A tyrosine sits on a β-strand of the target, a DUF2294 family protein from Paenibacillaceae, offering both an aromatic ring and a hydroxyl group. The strands around it mix hydrophobic, polar and charged side chains, and a 92-residue minibinder is modelled with two helices lying against them.

Target sequence: MENYVYNLQYNNLELKRMKSKEINAKELELSNFIARFYKDNIGKGPRNVEIKFTDNIMIYFVEGLLTPLEKSILQTNGGKEVVTSGRLLIVNNWKPKRLEAFEKIVEKKIVDEYISLDIDKDLAIGLVVLQK

Starting binder: DDDDDDDDDDDDDDDDDDKIKAMLIIIKEAMKSSKDKKEVIEKLLKVLMVLYEMYKKAKDEEESEELQELFDMAIKYLVRKVRFQEEDKDDQ

All structures and binding effects here are computed, and none is measured. Each mutant alters the binder and is compared with the running best, initially the starting design.

## Mutant 1: Tyr55→Phe and Arg83→Lys

This pair seems to enhance predicted affinity greatly. Binder Arg83, on helix 3, lies against the similarly positive target Lys132, whereas the new lysine forms a salt bridge with target Asp55. Trading repulsion for attraction plausibly helps, but the pose also shifts, and Phe55 may contribute even though neither ring makes steady target contact. Both mutations are carried forward.

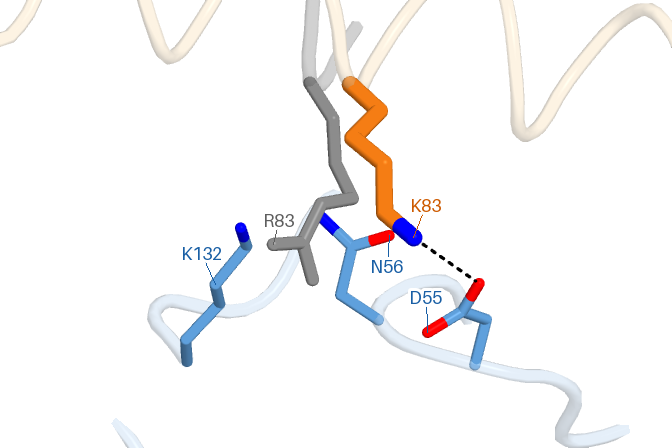
Arg83→Lys, with the old side chain gray, the new one orange, and target Asp55, Asn56 and Lys132 blue. Only one of the repeated predictions is pictured each time, with dashes for its possible hydrogen bonds; the discussion ignores those that don't recur across predictions.

## Mutant 2: Leu45→Ala and Gln85→Asp

The modelled interaction loses much of its strength against the running best. Binder Leu45, on helix 2, rests on target Tyr114, Ile125 and Leu127, while binder Gln85 has no lasting contact. The mutant cannot be placed reliably, so lost hydrophobic packing is only an inference. Neither mutation is kept.

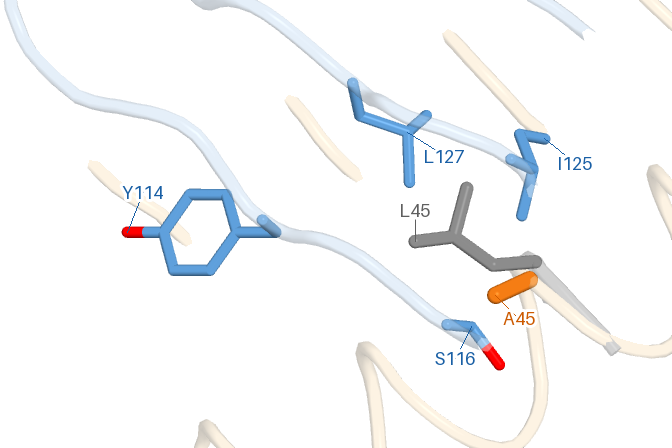
Leu45→Ala beside target Tyr114, Ser116, Ile125 and Leu127.

## Mutant 3: Asp15→Lys and Leu45→Ala

The predicted grip loosens sharply. Binder Asp15 has no steady partner on the target, and again no trustworthy pose emerges. Two large losses sharing Leu45→Ala suggest that this running best depends on the leucine's bulk. The pair is dropped.

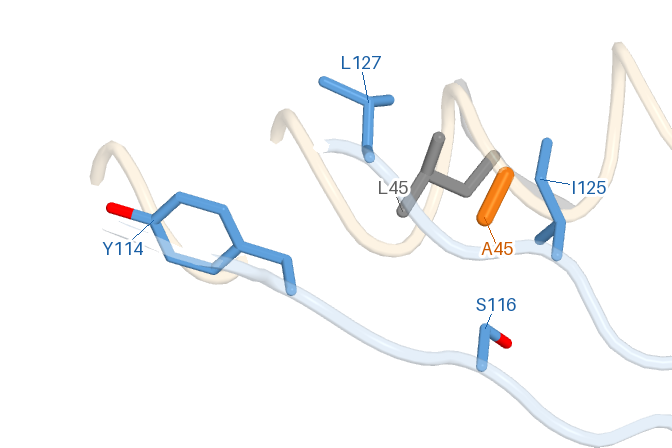
Leu45→Ala with target Tyr114, Ile125 and Leu127.

## Mutant 4: Ile41→Val and Glu53→Asp

Compared with the running best, these mutations produce roughly equivalent predicted binding. Each side chain loses one carbon but retains its partner: target Tyr114 for position 41 and target Lys121 for position 53. The running best stands.

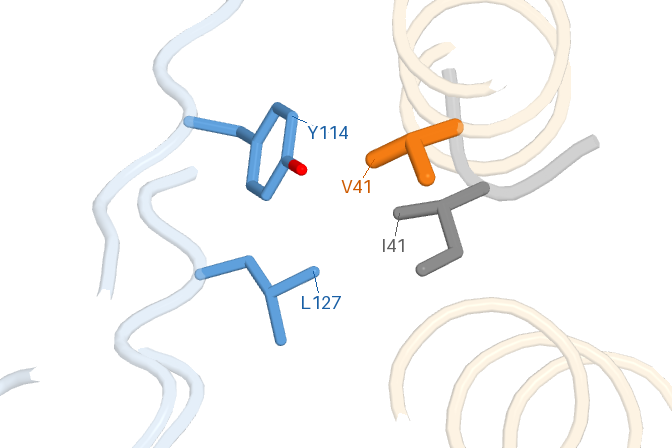
Ile41→Val near target Tyr114 and Leu127.

## Mutant 5: Lys38→Gly and Leu45→Arg

With these in place, the target is expected to be engaged far worse. Both original residues touch target Tyr114, and the mutant has no dependable pose. Arginine would bring charge into a hydrophobic patch and glycine tends to destabilize helices, so either could be responsible. Both are discarded.

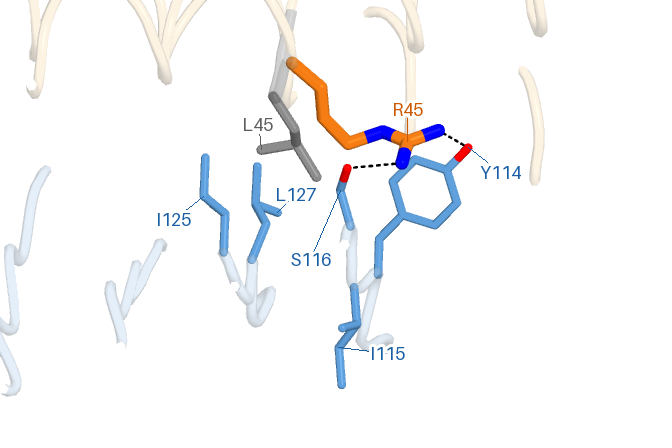
Leu45→Arg among target Tyr114, Ser116, Ile125 and Leu127.

## Mutant 6: Met49→Gln and Phe71→Met

These mutations seem to diminish predicted affinity greatly. Binder Met49 spans target Ser116, Asp118, Leu123, Ala124 and Ile125, while binder Phe71 meets target Phe61. The mutant's placement is uncertain, but a polar amide and the loss of a ring could each weaken nonpolar packing. Neither is retained.

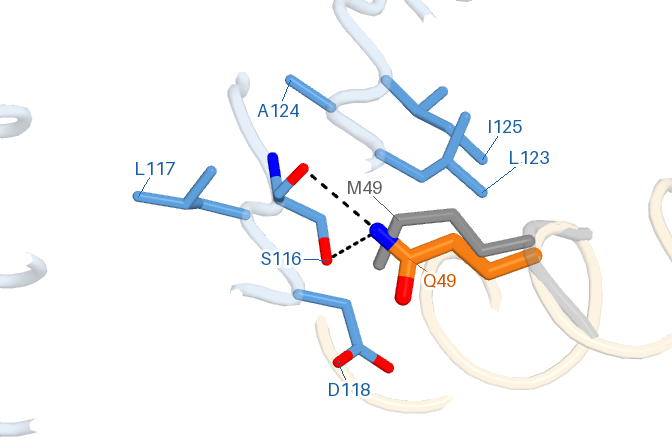
Met49→Gln with target Ser116, Asp118, Leu123 and Ile125.

## Mutant 7: Leu48→Ile and Lys83→Glu

The computed interaction loses strength. Binder Ile48 keeps the leucine's contact with target Ile125 and adds Phe61, while position 83 switches its salt bridge from target Asp55 to Lys132. Binder Lys56 loses its packing against target Glu63, but these mixed changes do not clearly explain the decline. The pair is set aside.

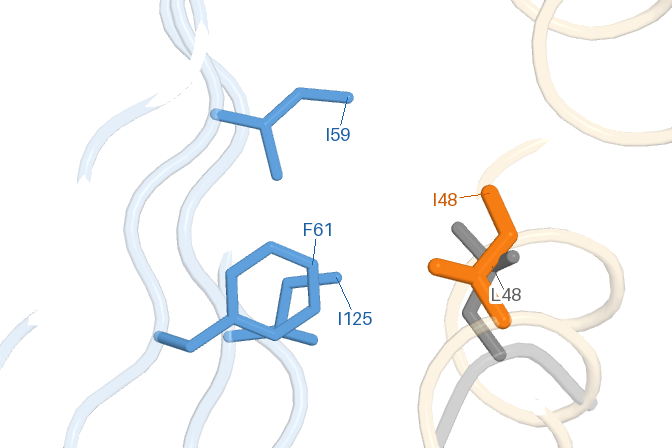
Leu48→Ile beside target Ile59, Phe61 and Ile125.

## Mutant 8: Met49→Ile and Val50→Trp

The modelled grip loosens considerably. Isoleucine lacks methionine's contact with target Ala124, and tryptophan leans on target Lys121, which valine only grazes. The pose shifts, perhaps because a branched side chain or a bulky ring changes how helix 2 lies on the strands. Neither mutation goes forward.

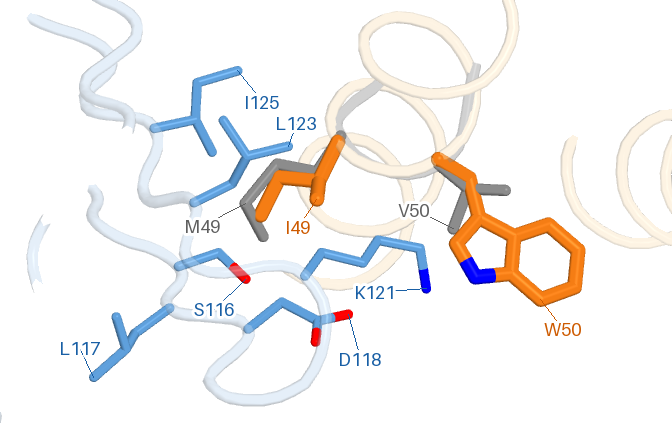
Met49→Ile and Val50→Trp near target Lys121, Leu123 and Ile125, with the old binder overlaid on the new pose.

## Mutant 9: Met49→Leu and Lys83→Tyr

This pair produces looser predicted binding than the running best. Leucine gives up methionine's contact with target Asp118. Tyrosine trades the salt bridge to target Asp55 for a hydrogen bond to the Asn56 backbone and packing against Ile57 and Lys132. In the shifted pose, these gains may not repay the losses. Both are dropped.

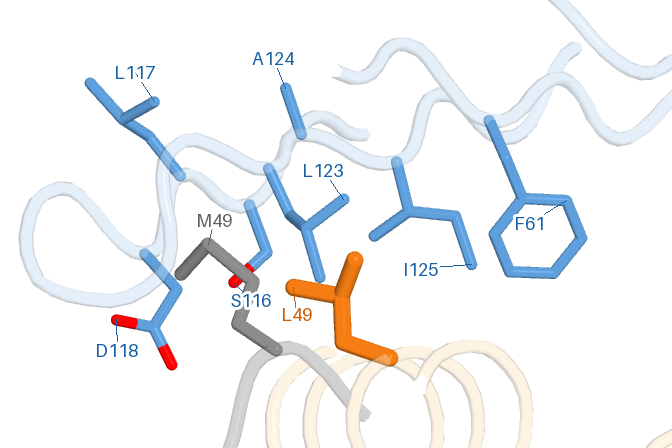
Met49→Leu with target Ser116, Asp118, Leu123 and Ile125.

## Mutant 10: Asp5→Pro and Lys56→Arg

With these mutations, the target is predicted to be engaged less well. Arginine preserves the lysine's packing and salt bridge with target Glu63, and binder position 5, in a loop, has no steady contact before or after. The contacts leave the loss unexplained, and the running best is unchanged.

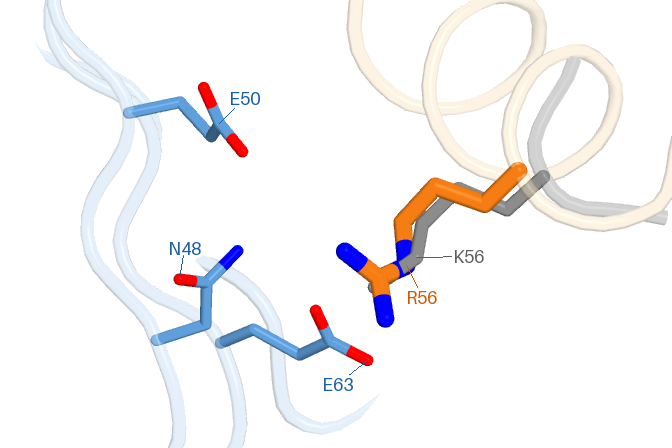
Lys56→Arg near target Asn48, Glu50 and Glu63.

## Mutant 11: Asp17→Arg and Lys46→Gln

The pair seems to enhance computed affinity. Binder position 17 makes no lasting contact, and position 46 only brushes target Ser116, with old or new side chains. The benefit may be indirect: the pose shifts, and target Glu50 gains a hydrogen bond from binder Tyr52 and a salt bridge with binder Lys56. This becomes the running best.

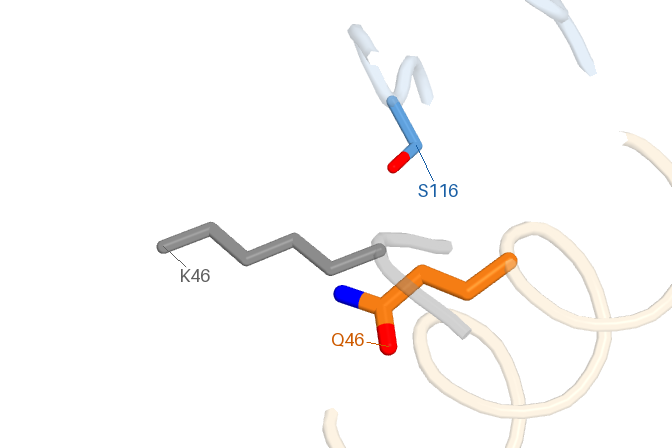
Lys46→Gln beside target Ser116.

## Mutant 12: Met49→Leu and Glu53→Asp

The predicted interaction keeps about the strength of the running best. Leucine exchanges target Asp118 for Leu117, while aspartate retains target Lys121 and adds Leu123. The patch stays similarly covered, which may account for the tie. Neither mutation is adopted.

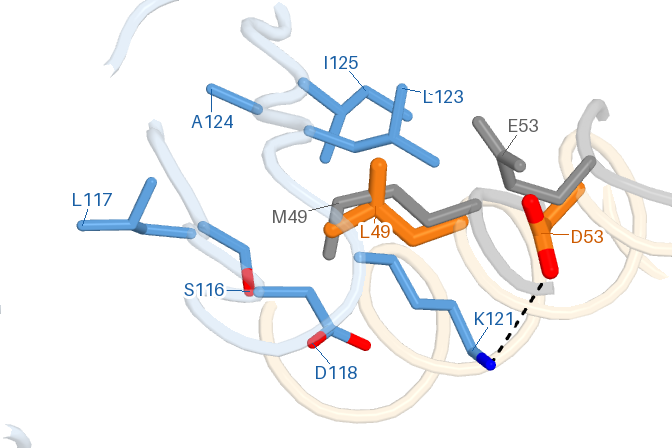
Met49→Leu and Glu53→Asp with target Leu117, Asp118, Lys121 and Leu123.

## Mutant 13: Glu42→Gln and Phe84→Ala

The modelled grip tightens. Binder Glu42 has no steady contact, but glutamine hydrogen-bonds to the backbone of target Ile115. Unlike a carboxylate, an amide can donate as well as accept hydrogen bonds, which may suit this strand. Position 84 has no regular partner either way, yet a contribution cannot be excluded, since the pose shifts and binder Val82 reaches target Leu127. Both mutations are carried forward.

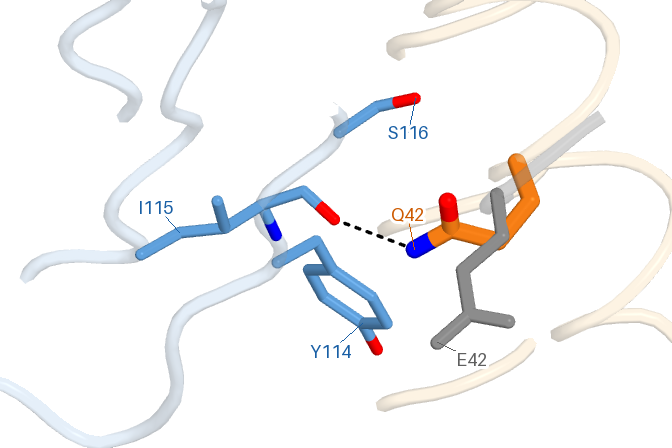
Glu42→Gln alongside target Tyr114, Ile115 and Ser116.

## Mutant 14: Lys38→Tyr and Leu45→Ala

These mutations produce looser computed binding. Binder Lys38 now lacks a steady contact, and tyrosine there reaches target Tyr114. Alanine, however, loses the leucine's hold on that ring and only skims target Ser116, Ile125 and Leu127. The pose shifts and the bridge to target Asp55 breaks, so the added ring probably cannot compensate. Neither is kept.

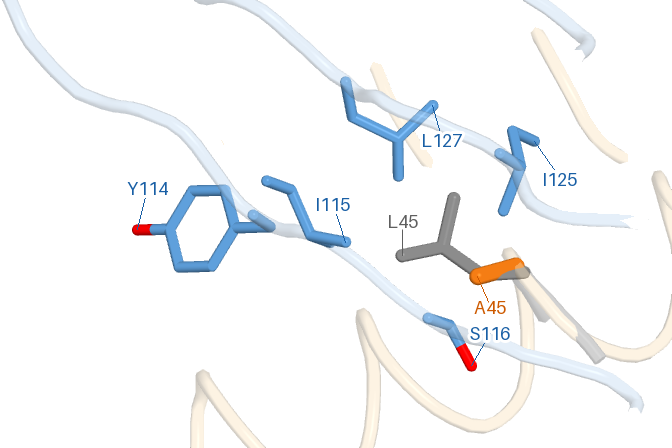
Leu45→Ala facing target Tyr114, Ser116, Ile125 and Leu127.

## Mutant 15: Ile41→Val and Met49→Leu

With this pair in place, predicted engagement is far worse. Valine still touches target Tyr114, but leucine misses target Leu117 and Asp118, and binder Lys83 loses its salt bridge. Each mutation appears in an earlier tie, so the cost may come from combining them or from the newer pose. Both are discarded.

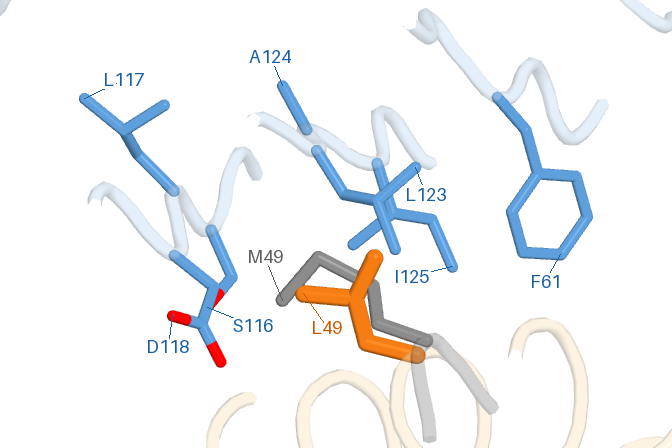
Met49→Leu near target Leu117, Asp118, Leu123 and Ile125.

## Mutant 16: Met49→Leu and Gln85→Asp

The two seem to diminish predicted affinity. Leucine holds target Leu123, Ala124 and Ile125 but loses Ser116, Leu117 and Asp118, suggesting that the longer methionine spans both stretches more readily. Aspartate also loses the glutamine's faint contact with target Tyr114. The running best stands.

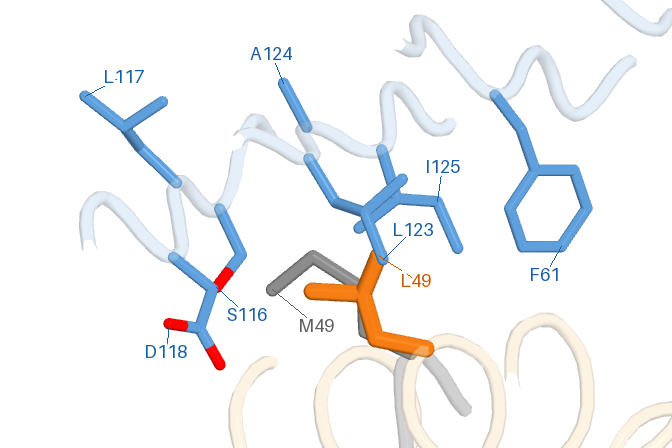
Met49→Leu with target Ser116, Leu117, Ala124 and Ile125.

## Mutant 17: Leu45→Ala and Glu53→Asp

The modelled interaction roughly keeps its strength. Alanine retains only target Leu127 of the leucine's four partners, and position 53 stays against target Lys121. New contacts, including binder Lys38 with target Tyr114 and binder Tyr52 with target Glu50, may compensate, though they do not fully explain why alanine is tolerated here. The pair is not adopted.

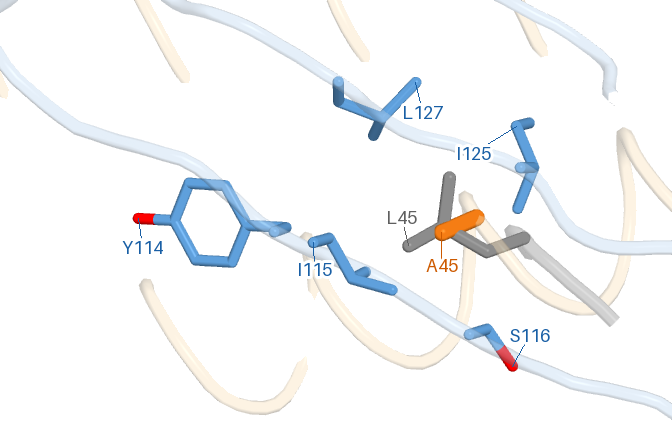
Leu45→Ala beside target Tyr114, Ile125 and Leu127.

## Mutant 18: Ile41→Tyr and Leu45→Phe

The predicted grip loosens drastically. Both original side chains lie against target Tyr114, and two added rings may overcrowd that spot, although there is no reliable pose to confirm it. Both mutations are dropped.

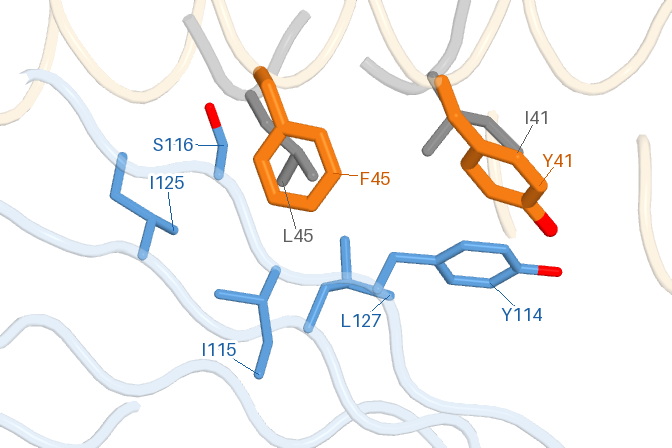
Leu45→Phe and Ile41→Tyr around target Tyr114, Ile125 and Leu127.

## Mutant 19: Ile41→Val and Phe71→Leu

This pair produces much looser predicted binding. Valine maintains contact with target Tyr114, but leucine loses the phenylalanine's contact with target Phe61. The missing aromatic pairing is a plausible cause, though valine may share the blame. Neither is kept.

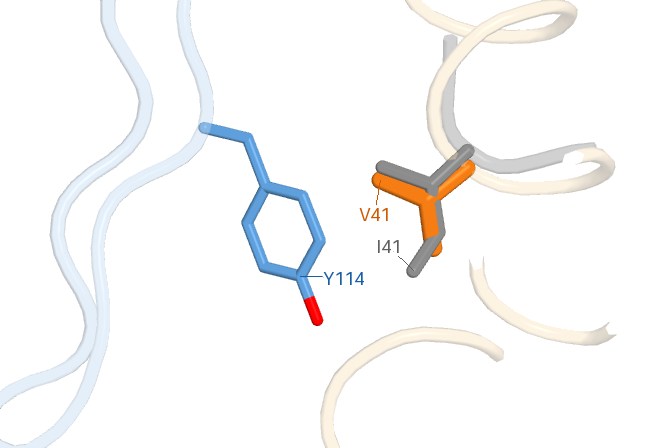
Ile41→Val next to target Tyr114.

## What the target wants from a binder

The overall best is mutant 13, predicted to bind far better than the start. It carries Asp17→Arg, Glu42→Gln, Lys46→Gln, Tyr55→Phe, Arg83→Lys and Phe84→Ala.

Final binder: DDDDDDDDDDDDDDDDRDKIKAMLIIIKEAMKSSKDKKEVIQKLLQVLMVLYEMFKKAKDEEESEELQELFDMAIKYLVRKVKAQEEDKDDQ

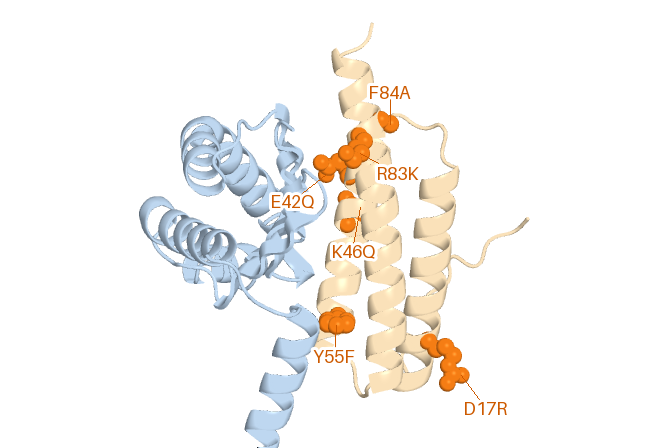
The final complex, with the target pale blue, the binder pale orange, and side chains that differ from the start as orange spheres.

The predictions favor a closely fitted hydrophobic centre. Binder Ile41 and Leu45 supply medium-sized aliphatic side chains against target Tyr114, flexible binder Met49 spans target residues 116–118 and 123–125, and binder Leu48, Tyr52 and Phe71 meet target Phe61. Around this centre they favor matched polar groups: binder Gln42 at the backbone of target Ile115, and binder Lys56 and Lys83 opposite target Glu63 and Asp55, respectively. Binder position 53 appears to accept either acidic residue.

The models argue against charge at binder position 45, paired aromatic rings at 41 and 45, glutamine or isoleucine at 49, and removing the ring at 71. Valine at 41, alanine at 45 and leucine at 49 hold predicted binding level only alongside Glu53→Asp, and otherwise accompany losses. Because every mutant carries two mutations, these preferences are inferences, but together they favor preserving the hydrophobic centre and tuning the residues around it.